The target is the killer suppression protein HigA from Streptomycetaceae.

Target sequence: MDVWYADRKLRKICESEKDLRRTYGAPLAGKVGQRLRALEAAETLEDMRPPALGRCHELTGDREGCLSLHLNANWRLIFSPTEFAEDEQGGLDWSSVTSVTIEGIEDYH

Starting nanobody, numbered sequentially along the chain: EVQLVESGGGVVQPGGSLRLSCAASGFTIKDKTMYWYRQAAGIERELIASINFDGDTQYVDSVKGRFTISRDNSENTMYLQMNSLRAEDTGLYYCATLVWIRGRVTQVWGQGTLVTVSS

Predicted structure:
């Protein structure tokens, strides 16, 4: 899929392996890189559905509209569909999503 | 304090135009993707438009060609120009963004501005 970034500084960090390691440390930076490559390789968001790596799922509440990929026990990669794709029932149609926007990398213990 | 404040809503006739504003304070929008949502009565809030920090825009099909999202980074303000308004555009319009607060991605909303399209 096409991978976009919601924040300019986040794009700069995520596009640089050195900046990822400096910001998050080598183990977490490796996980972030792996998840970003998985998103790039997927044809649609449907390819990210479990049992695919990262336990990809939609978020609710104050993060409704976003999805999460596990990085480790405490950290998550937060992203959203770049294109607006609703099904007839107002839910997200994963197979219609061909681009995603990285929203952030958060500590979620 | 991070805050978004919408303005410019009102009552217009079908075919009319409105321009909404979203003023940000406590952060700068120049590095952010900014969003417009709307909520009609009895319906879930829907994302209708976005503009990223490079100026790339996205629209839902129902507003494409009629609405134009724009930004003025020097005024720290986002706009939504709404033309050819229809009754189904009636609703509460919110601007939103995602910010980092205490290591958490947090969605920030304005209070909303009401748009009523009626004959």

All structures and effects described here are computed predictions, and none has been checked by experiment.

Round 1 changes the binder's leucine 98 to threonine, in CDR3, and predicted affinity increases. Leucine only rests against target Glu103, whereas threonine keeps that contact and adds a hydrogen bond. A small hydroxyl-bearing side chain probably suits the carboxylate better than a hydrocarbon does. This variant becomes the best design so far, the base and point of comparison for new edits.

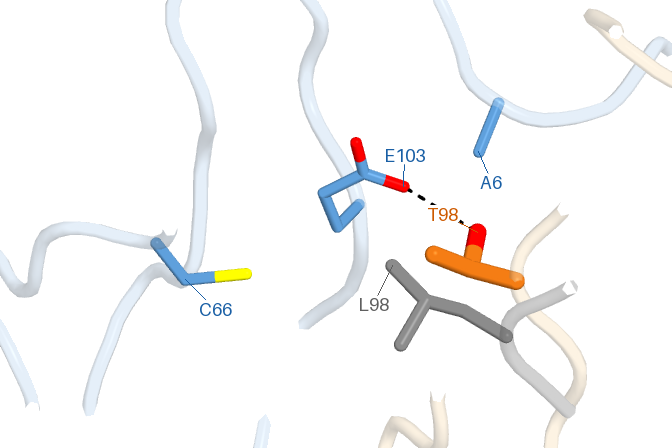
Leucine 98 (gray) to threonine (orange), with target Ala6, Cys66 and Glu103 in blue. Only one of the repeated predictions is pictured each time, with dashes for its possible hydrogen bonds; a bond that most other predictions lack is treated as absent in the text.

In round 2, editing tyrosine 59 to aspartate in CDR2 leaves predicted affinity about the same. The tyrosine only grazes target Glu83 and the aspartate makes no lasting contact, so this position seems to contribute little. The edit is not kept.

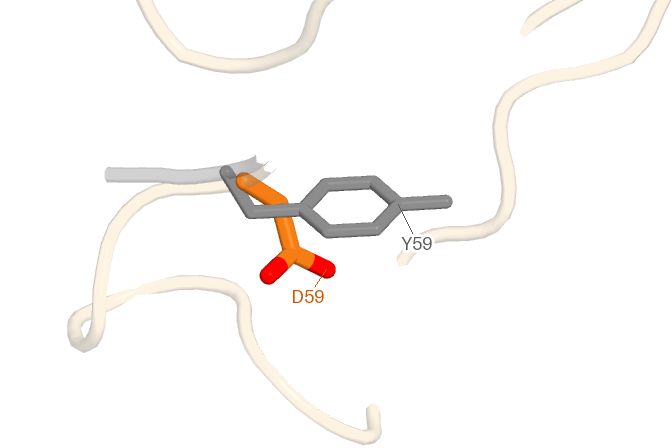
Tyrosine 59 to aspartate, with no target residue near enough to draw.

Round 3 takes threonine 33 to serine in CDR1, which decreases predicted affinity. Serine preserves the hydrogen bonds to the backbone of target Tyr5 and Ala6 but loses the packing against target Trp4. The missing methyl group is the likely cause, and threonine stays.

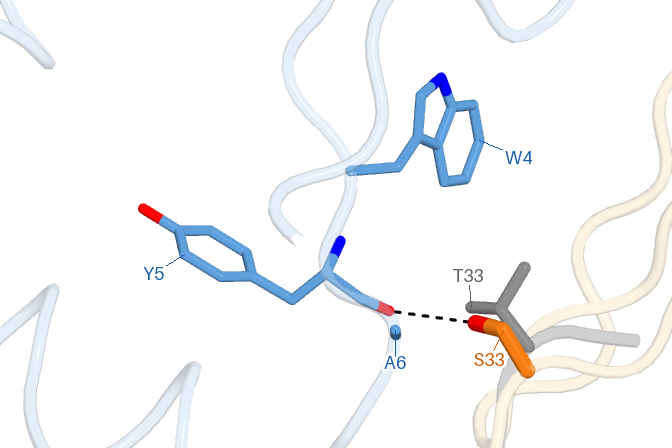
Threonine 33 to serine, beside target Trp4, Tyr5 and Ala6.

With glutamine 107 to aspartate in round 4, predicted affinity decreases. This CDR3 glutamine lightly touches target Asp62 and Glu64, and aspartate makes similarly faint contacts that extend to target Arg63 and Cys66. A negative charge may be unwelcome near those acidic side chains. The edit is dropped.

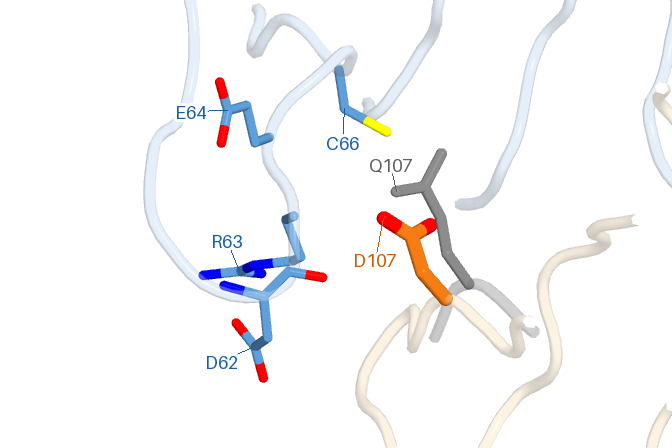
Glutamine 107 to aspartate, with target Asp62, Arg63, Glu64 and Cys66.

Round 5 combines lysine 30 to glutamate in CDR1 with glutamine 107 to alanine, and predicted affinity is essentially unchanged. Position 30 gives up a backbone hydrogen bond to target Arg8, while alanine loses glutamine's marginal contacts. Either both edits matter little or their effects cancel, and neither is carried forward.

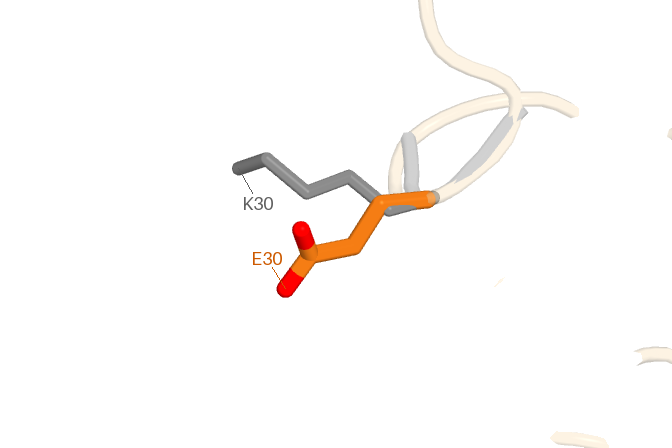
Lysine 30 to glutamate, with no target residue within drawing range.

Round 6 pairs aspartate 31 to glutamate in CDR1 with phenylalanine 53 to tyrosine in CDR2. Predicted affinity decreases sharply. In the best design so far, Asp31 forms a salt bridge and a backbone hydrogen bond with target Arg8, and Phe53 lies against target Tyr5, Asp7, Arg8 and Arg11. The variant cannot be placed reliably on the target, so its contacts are unknown and neither edit can be singled out. Both are discarded.

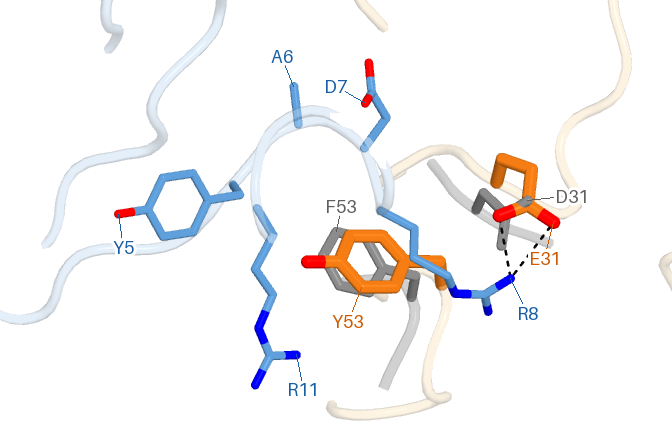
Phenylalanine 53 to tyrosine and aspartate 31 to glutamate, with target Tyr5, Ala6, Asp7, Arg8 and Arg11.

Changing threonine 57 to leucine in CDR2, in round 7, decreases predicted affinity. Threonine only brushes target Trp4, and leucine has no stable contact. However, binder Thr33 and Ser50 both lose their packing on that tryptophan, suggesting an indirect effect on how the loops sit. Threonine is retained.

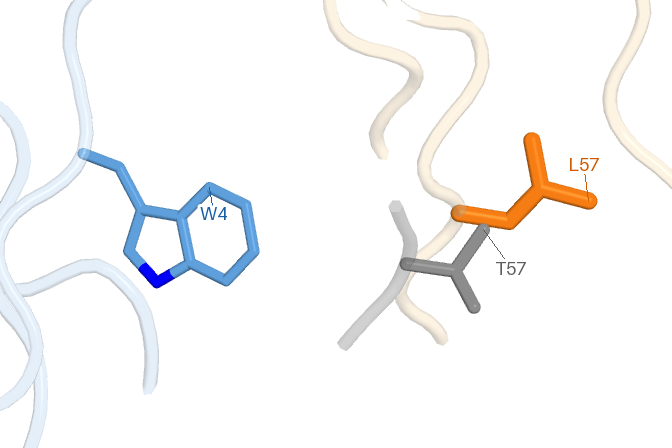
Threonine 57 to leucine, near target Trp4.

Round 8 changes glutamine 107 to proline, and predicted affinity increases. Where glutamine hardly reaches the target, proline packs against target Arg63. Its ring adds no charge beside the neighboring acids and may also stiffen the end of CDR3. The best design so far now carries Thr98 and Pro107.

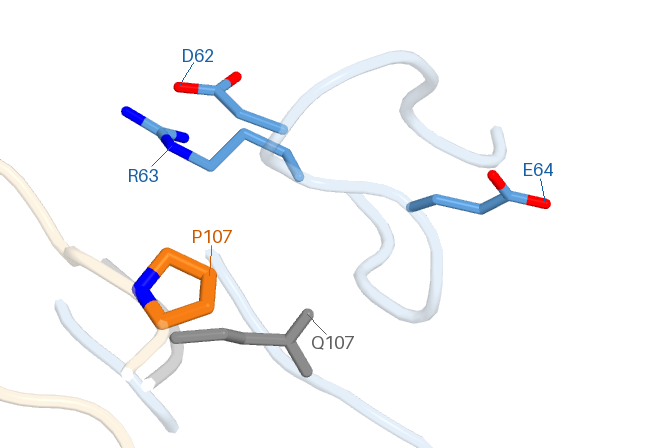
Glutamine 107 to proline, with target Asp62, Arg63 and Glu64.

In round 9, phenylalanine 53 to tryptophan and aspartate 56 to phenylalanine, both in CDR2, bring a large decrease in predicted affinity. Binder Trp53 keeps the old ring's partners and adds target Ala6, and position 56 still lies against target Trp4. Elsewhere, binder Tyr35 loses its hydrogen bond to target Glu103. The extra bulk may shift the binder, though the edits' separate effects are unknown. Neither is kept.

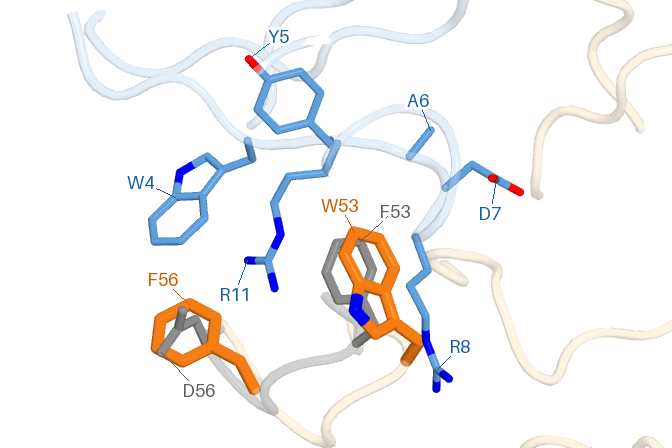
Phenylalanine 53 to tryptophan and aspartate 56 to phenylalanine, with target Trp4 through Arg8 and Arg11.

Round 10 edits threonine 98 to tryptophan and tryptophan 100 to lysine in CDR3, and predicted affinity decreases greatly. Binder Trp98 presses on target Arg63, Cys66 and Glu103 but lacks threonine's hydrogen bond. Binder Lys100 trades packing on target Ile105 and Glu106 for a hydrogen bond to the Ile105 backbone. Either exchange could be responsible, and both are set aside.

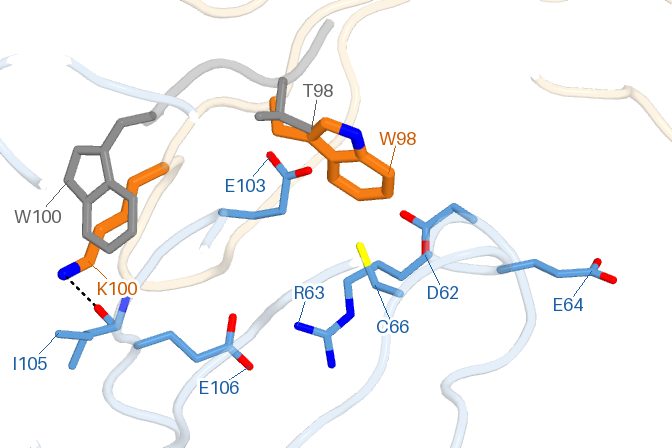
Threonine 98 to tryptophan and tryptophan 100 to lysine, with target residues including Arg63, Cys66, Glu103, Ile105 and Glu106.

Aspartate 31 to tyrosine, in round 11, decreases predicted affinity steeply. No dependable binding arrangement emerges for this variant. A bulky neutral ring cannot reproduce aspartate's salt bridge to target Arg8, which suggests that the short acidic side chain is an anchor. Aspartate stays.

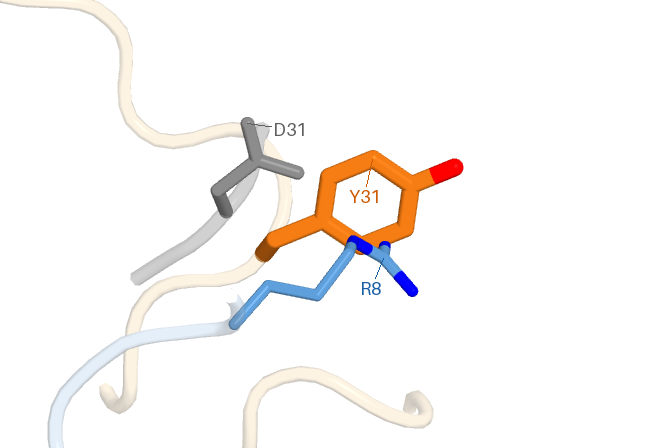
Aspartate 31 to tyrosine, with the variant laid onto the earlier design's pose beside target Arg8.

Round 12 takes valine 105 to aspartate in CDR3, with a large decrease in predicted affinity. Valine nestles among target Ile78, Glu103, Gly104 and Glu106. Aspartate retains only the Gly104 part of this packing and loses a backbone hydrogen bond to Glu106, although it gains a bond to the backbone of target Ile105. Placing a carboxylate between an isoleucine and glutamates is probably costly, and the edit is dropped.

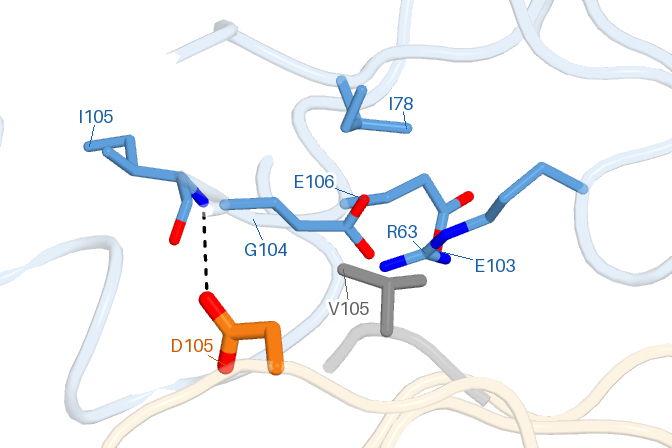
Valine 105 to aspartate, with target Arg63, Ile78 and Glu103 through Glu106.

When round 13 changes arginine 104 to leucine in CDR3, predicted affinity decreases markedly. Arginine forms a salt bridge with target Asp62 and lies against target Arg63 despite their like charges. Leucine instead touches target Glu106. The lost interactions appear to outweigh any relief from repulsion, so arginine remains.

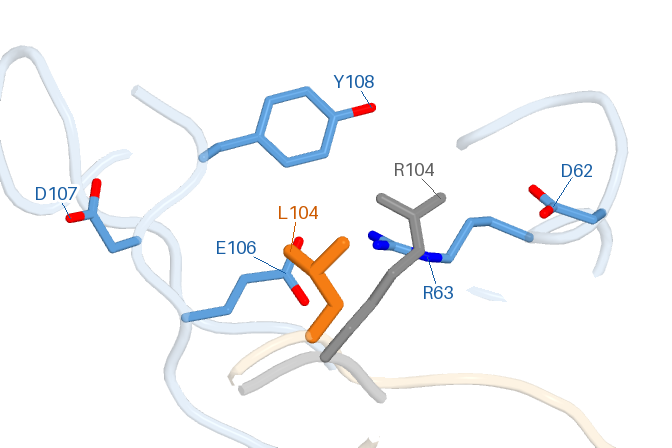
Arginine 104 to leucine, with target Asp62, Arg63, Glu106, Asp107 and Tyr108.

Round 14 changes lysine 32 to valine in CDR1. Predicted affinity decreases sharply. Both residues only skim target Ala6 and Asp7, so direct contacts do not explain the result. Neighboring binder Thr33 loses interactions with target Trp4 and Tyr5, hinting at a loop shift, and the lost positive charge near Asp7 may also matter. Lysine is kept.

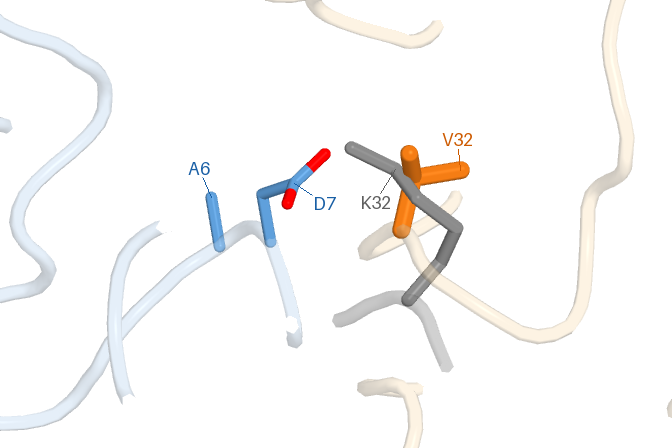
Lysine 32 to valine, near target Ala6 and Asp7.

In round 15, threonine 98 to asparagine greatly decreases predicted affinity. Asparagine still hydrogen-bonds to target Glu103 but no longer packs against it, and binder Thr33 and Asn52 lose their packing on target Trp4. The hydrogen bond alone seems insufficient, and the edit is not adopted.

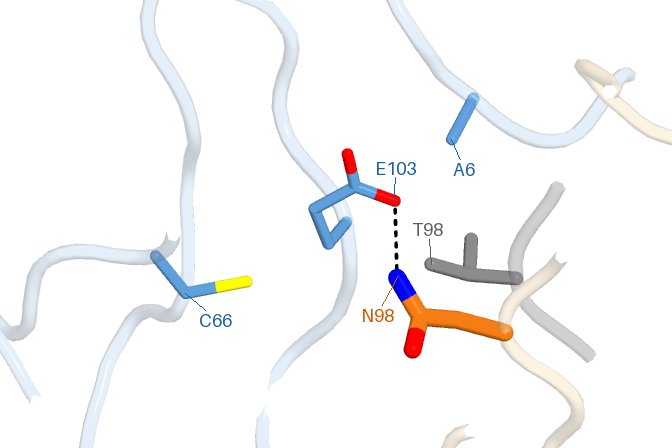
Threonine 98 to asparagine, with target Ala6, Cys66 and Glu103.

Round 16 takes threonine 98 to histidine, and the decrease in predicted affinity is large. Histidine both hydrogen-bonds to and packs against target Glu103, just as threonine does, so these contacts cannot account for the difference. Threonine's compact, branched shape may be what distinguishes it from the larger residues tried here. It stays in place.

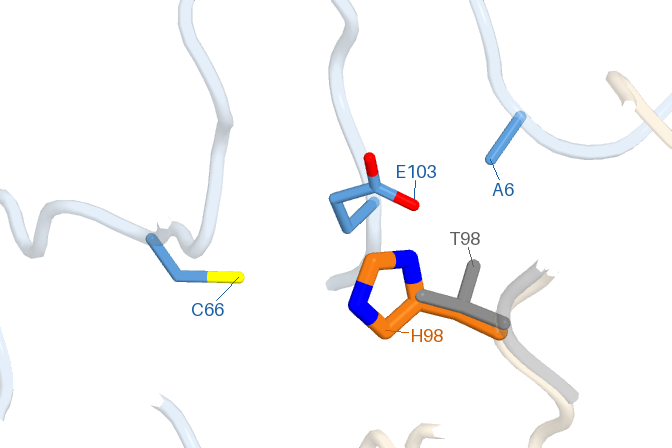
Threonine 98 to histidine, with target Ala6, Cys66 and Glu103.

With threonine 33 to asparagine in round 17, predicted affinity decreases. Like serine, asparagine keeps the hydrogen bonds to the backbone of target Tyr5 and Ala6 while losing the packing on target Trp4. This again points to threonine's methyl group, although binder Tyr35 also loses its bond to target Glu103. The edit is discarded.

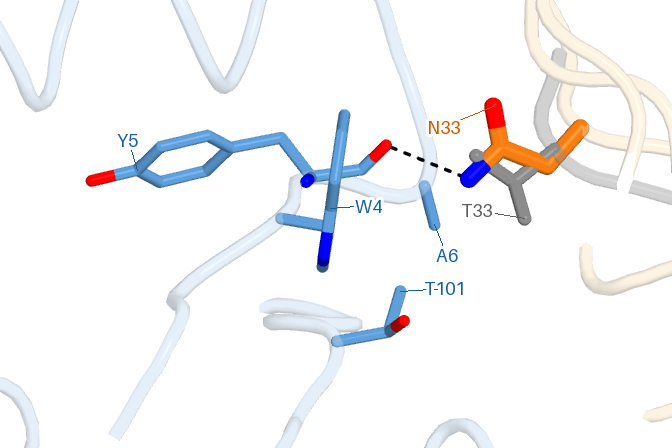
Threonine 33 to asparagine, with target Trp4, Tyr5, Ala6 and Thr101.

Round 18 edits lysine 32 to histidine, which decreases predicted affinity steeply. Histidine gains a hydrogen bond to target Asp7, but binder Thr33 and Asn52 no longer pack on target Trp4. As with valine, losing a flexible, positively charged side chain is a possible cause that the direct contacts do not establish. Lysine remains.

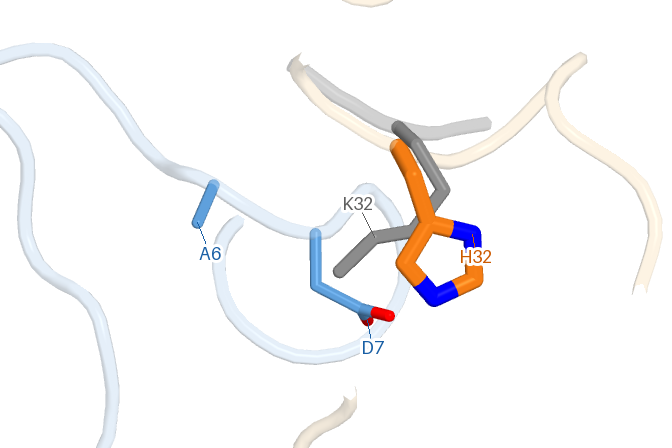
Lysine 32 to histidine, near target Ala6 and Asp7.

Round 19 combines glutamine 58 to lysine in CDR2 with tryptophan 100 to methionine in CDR3, and predicted affinity increases. Lysine keeps glutamine's packing on target Trp4 and Thr82, extends it to Glu83 and Ser99, and forms a salt bridge with target Asp2. Methionine gives up tryptophan's packing on target Ile105 and Glu106 and scarcely meets the surface. The lysine's new contacts are a plausible source of the gain, but neither edit is tested alone. Both are kept.

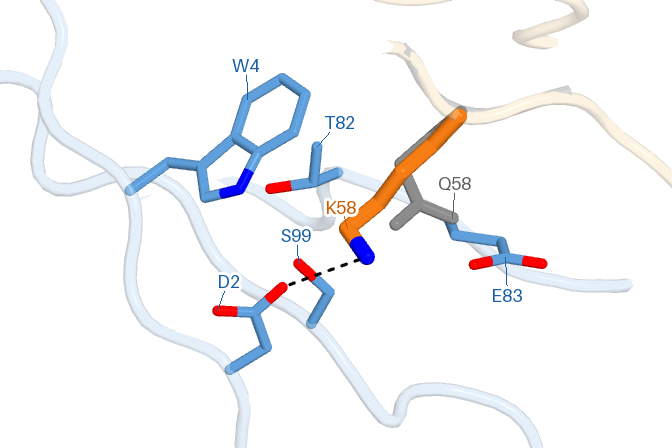
Glutamine 58 to lysine, with target Asp2, Trp4, Thr82, Glu83 and Ser99.

The best design overall carries Lys58, Thr98, Met100 and Pro107, and its predicted affinity is far higher than that of the starting nanobody.

Final sequence: EVQLVESGGGVVQPGGSLRLSCAASGFTIKDKTMYWYRQAAGIERELIASINFDGDTKYVDSVKGRFTISRDNSENTMYLQMNSLRAEDTGLYYCATTVMIRGRVTPVWGQGTLVTVSS

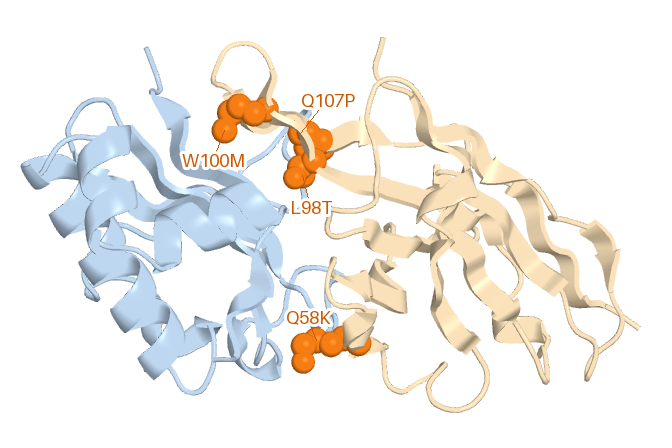
The whole final complex, with the target in pale blue, the binder in pale orange and side chains that differ from the start as orange spheres.

Against this target, the predictions favor a binder whose CDR1 and CDR2 fit closely along the stretch from target Asp2 to Arg11. Binder Asp31 and Asp54 supply negative charge for the arginines there, with Phe53 lying alongside. Binder Thr33 combines hydrogen bonding to the target backbone with packing on target Trp4, Lys58 reaches target Asp2, and lysine is preferred at position 32 despite little direct contact.

Around target Glu103, the predictions favor hydrogen bonds from binder Tyr35 and a compact Thr98, together with a small hydrophobic Val105. At target Asp62 and Arg63, they favor the binder's positively charged Arg104 and neutral Pro107. Binder position 59 appears tolerant, and position 100 need not be aromatic, at least alongside Lys58. The predictions argue against acids at binder positions 105 and 107, larger residues at 98, added bulk at 53 and 56 together, serine or asparagine at 33, and removing the charges at 31, 32 and 104.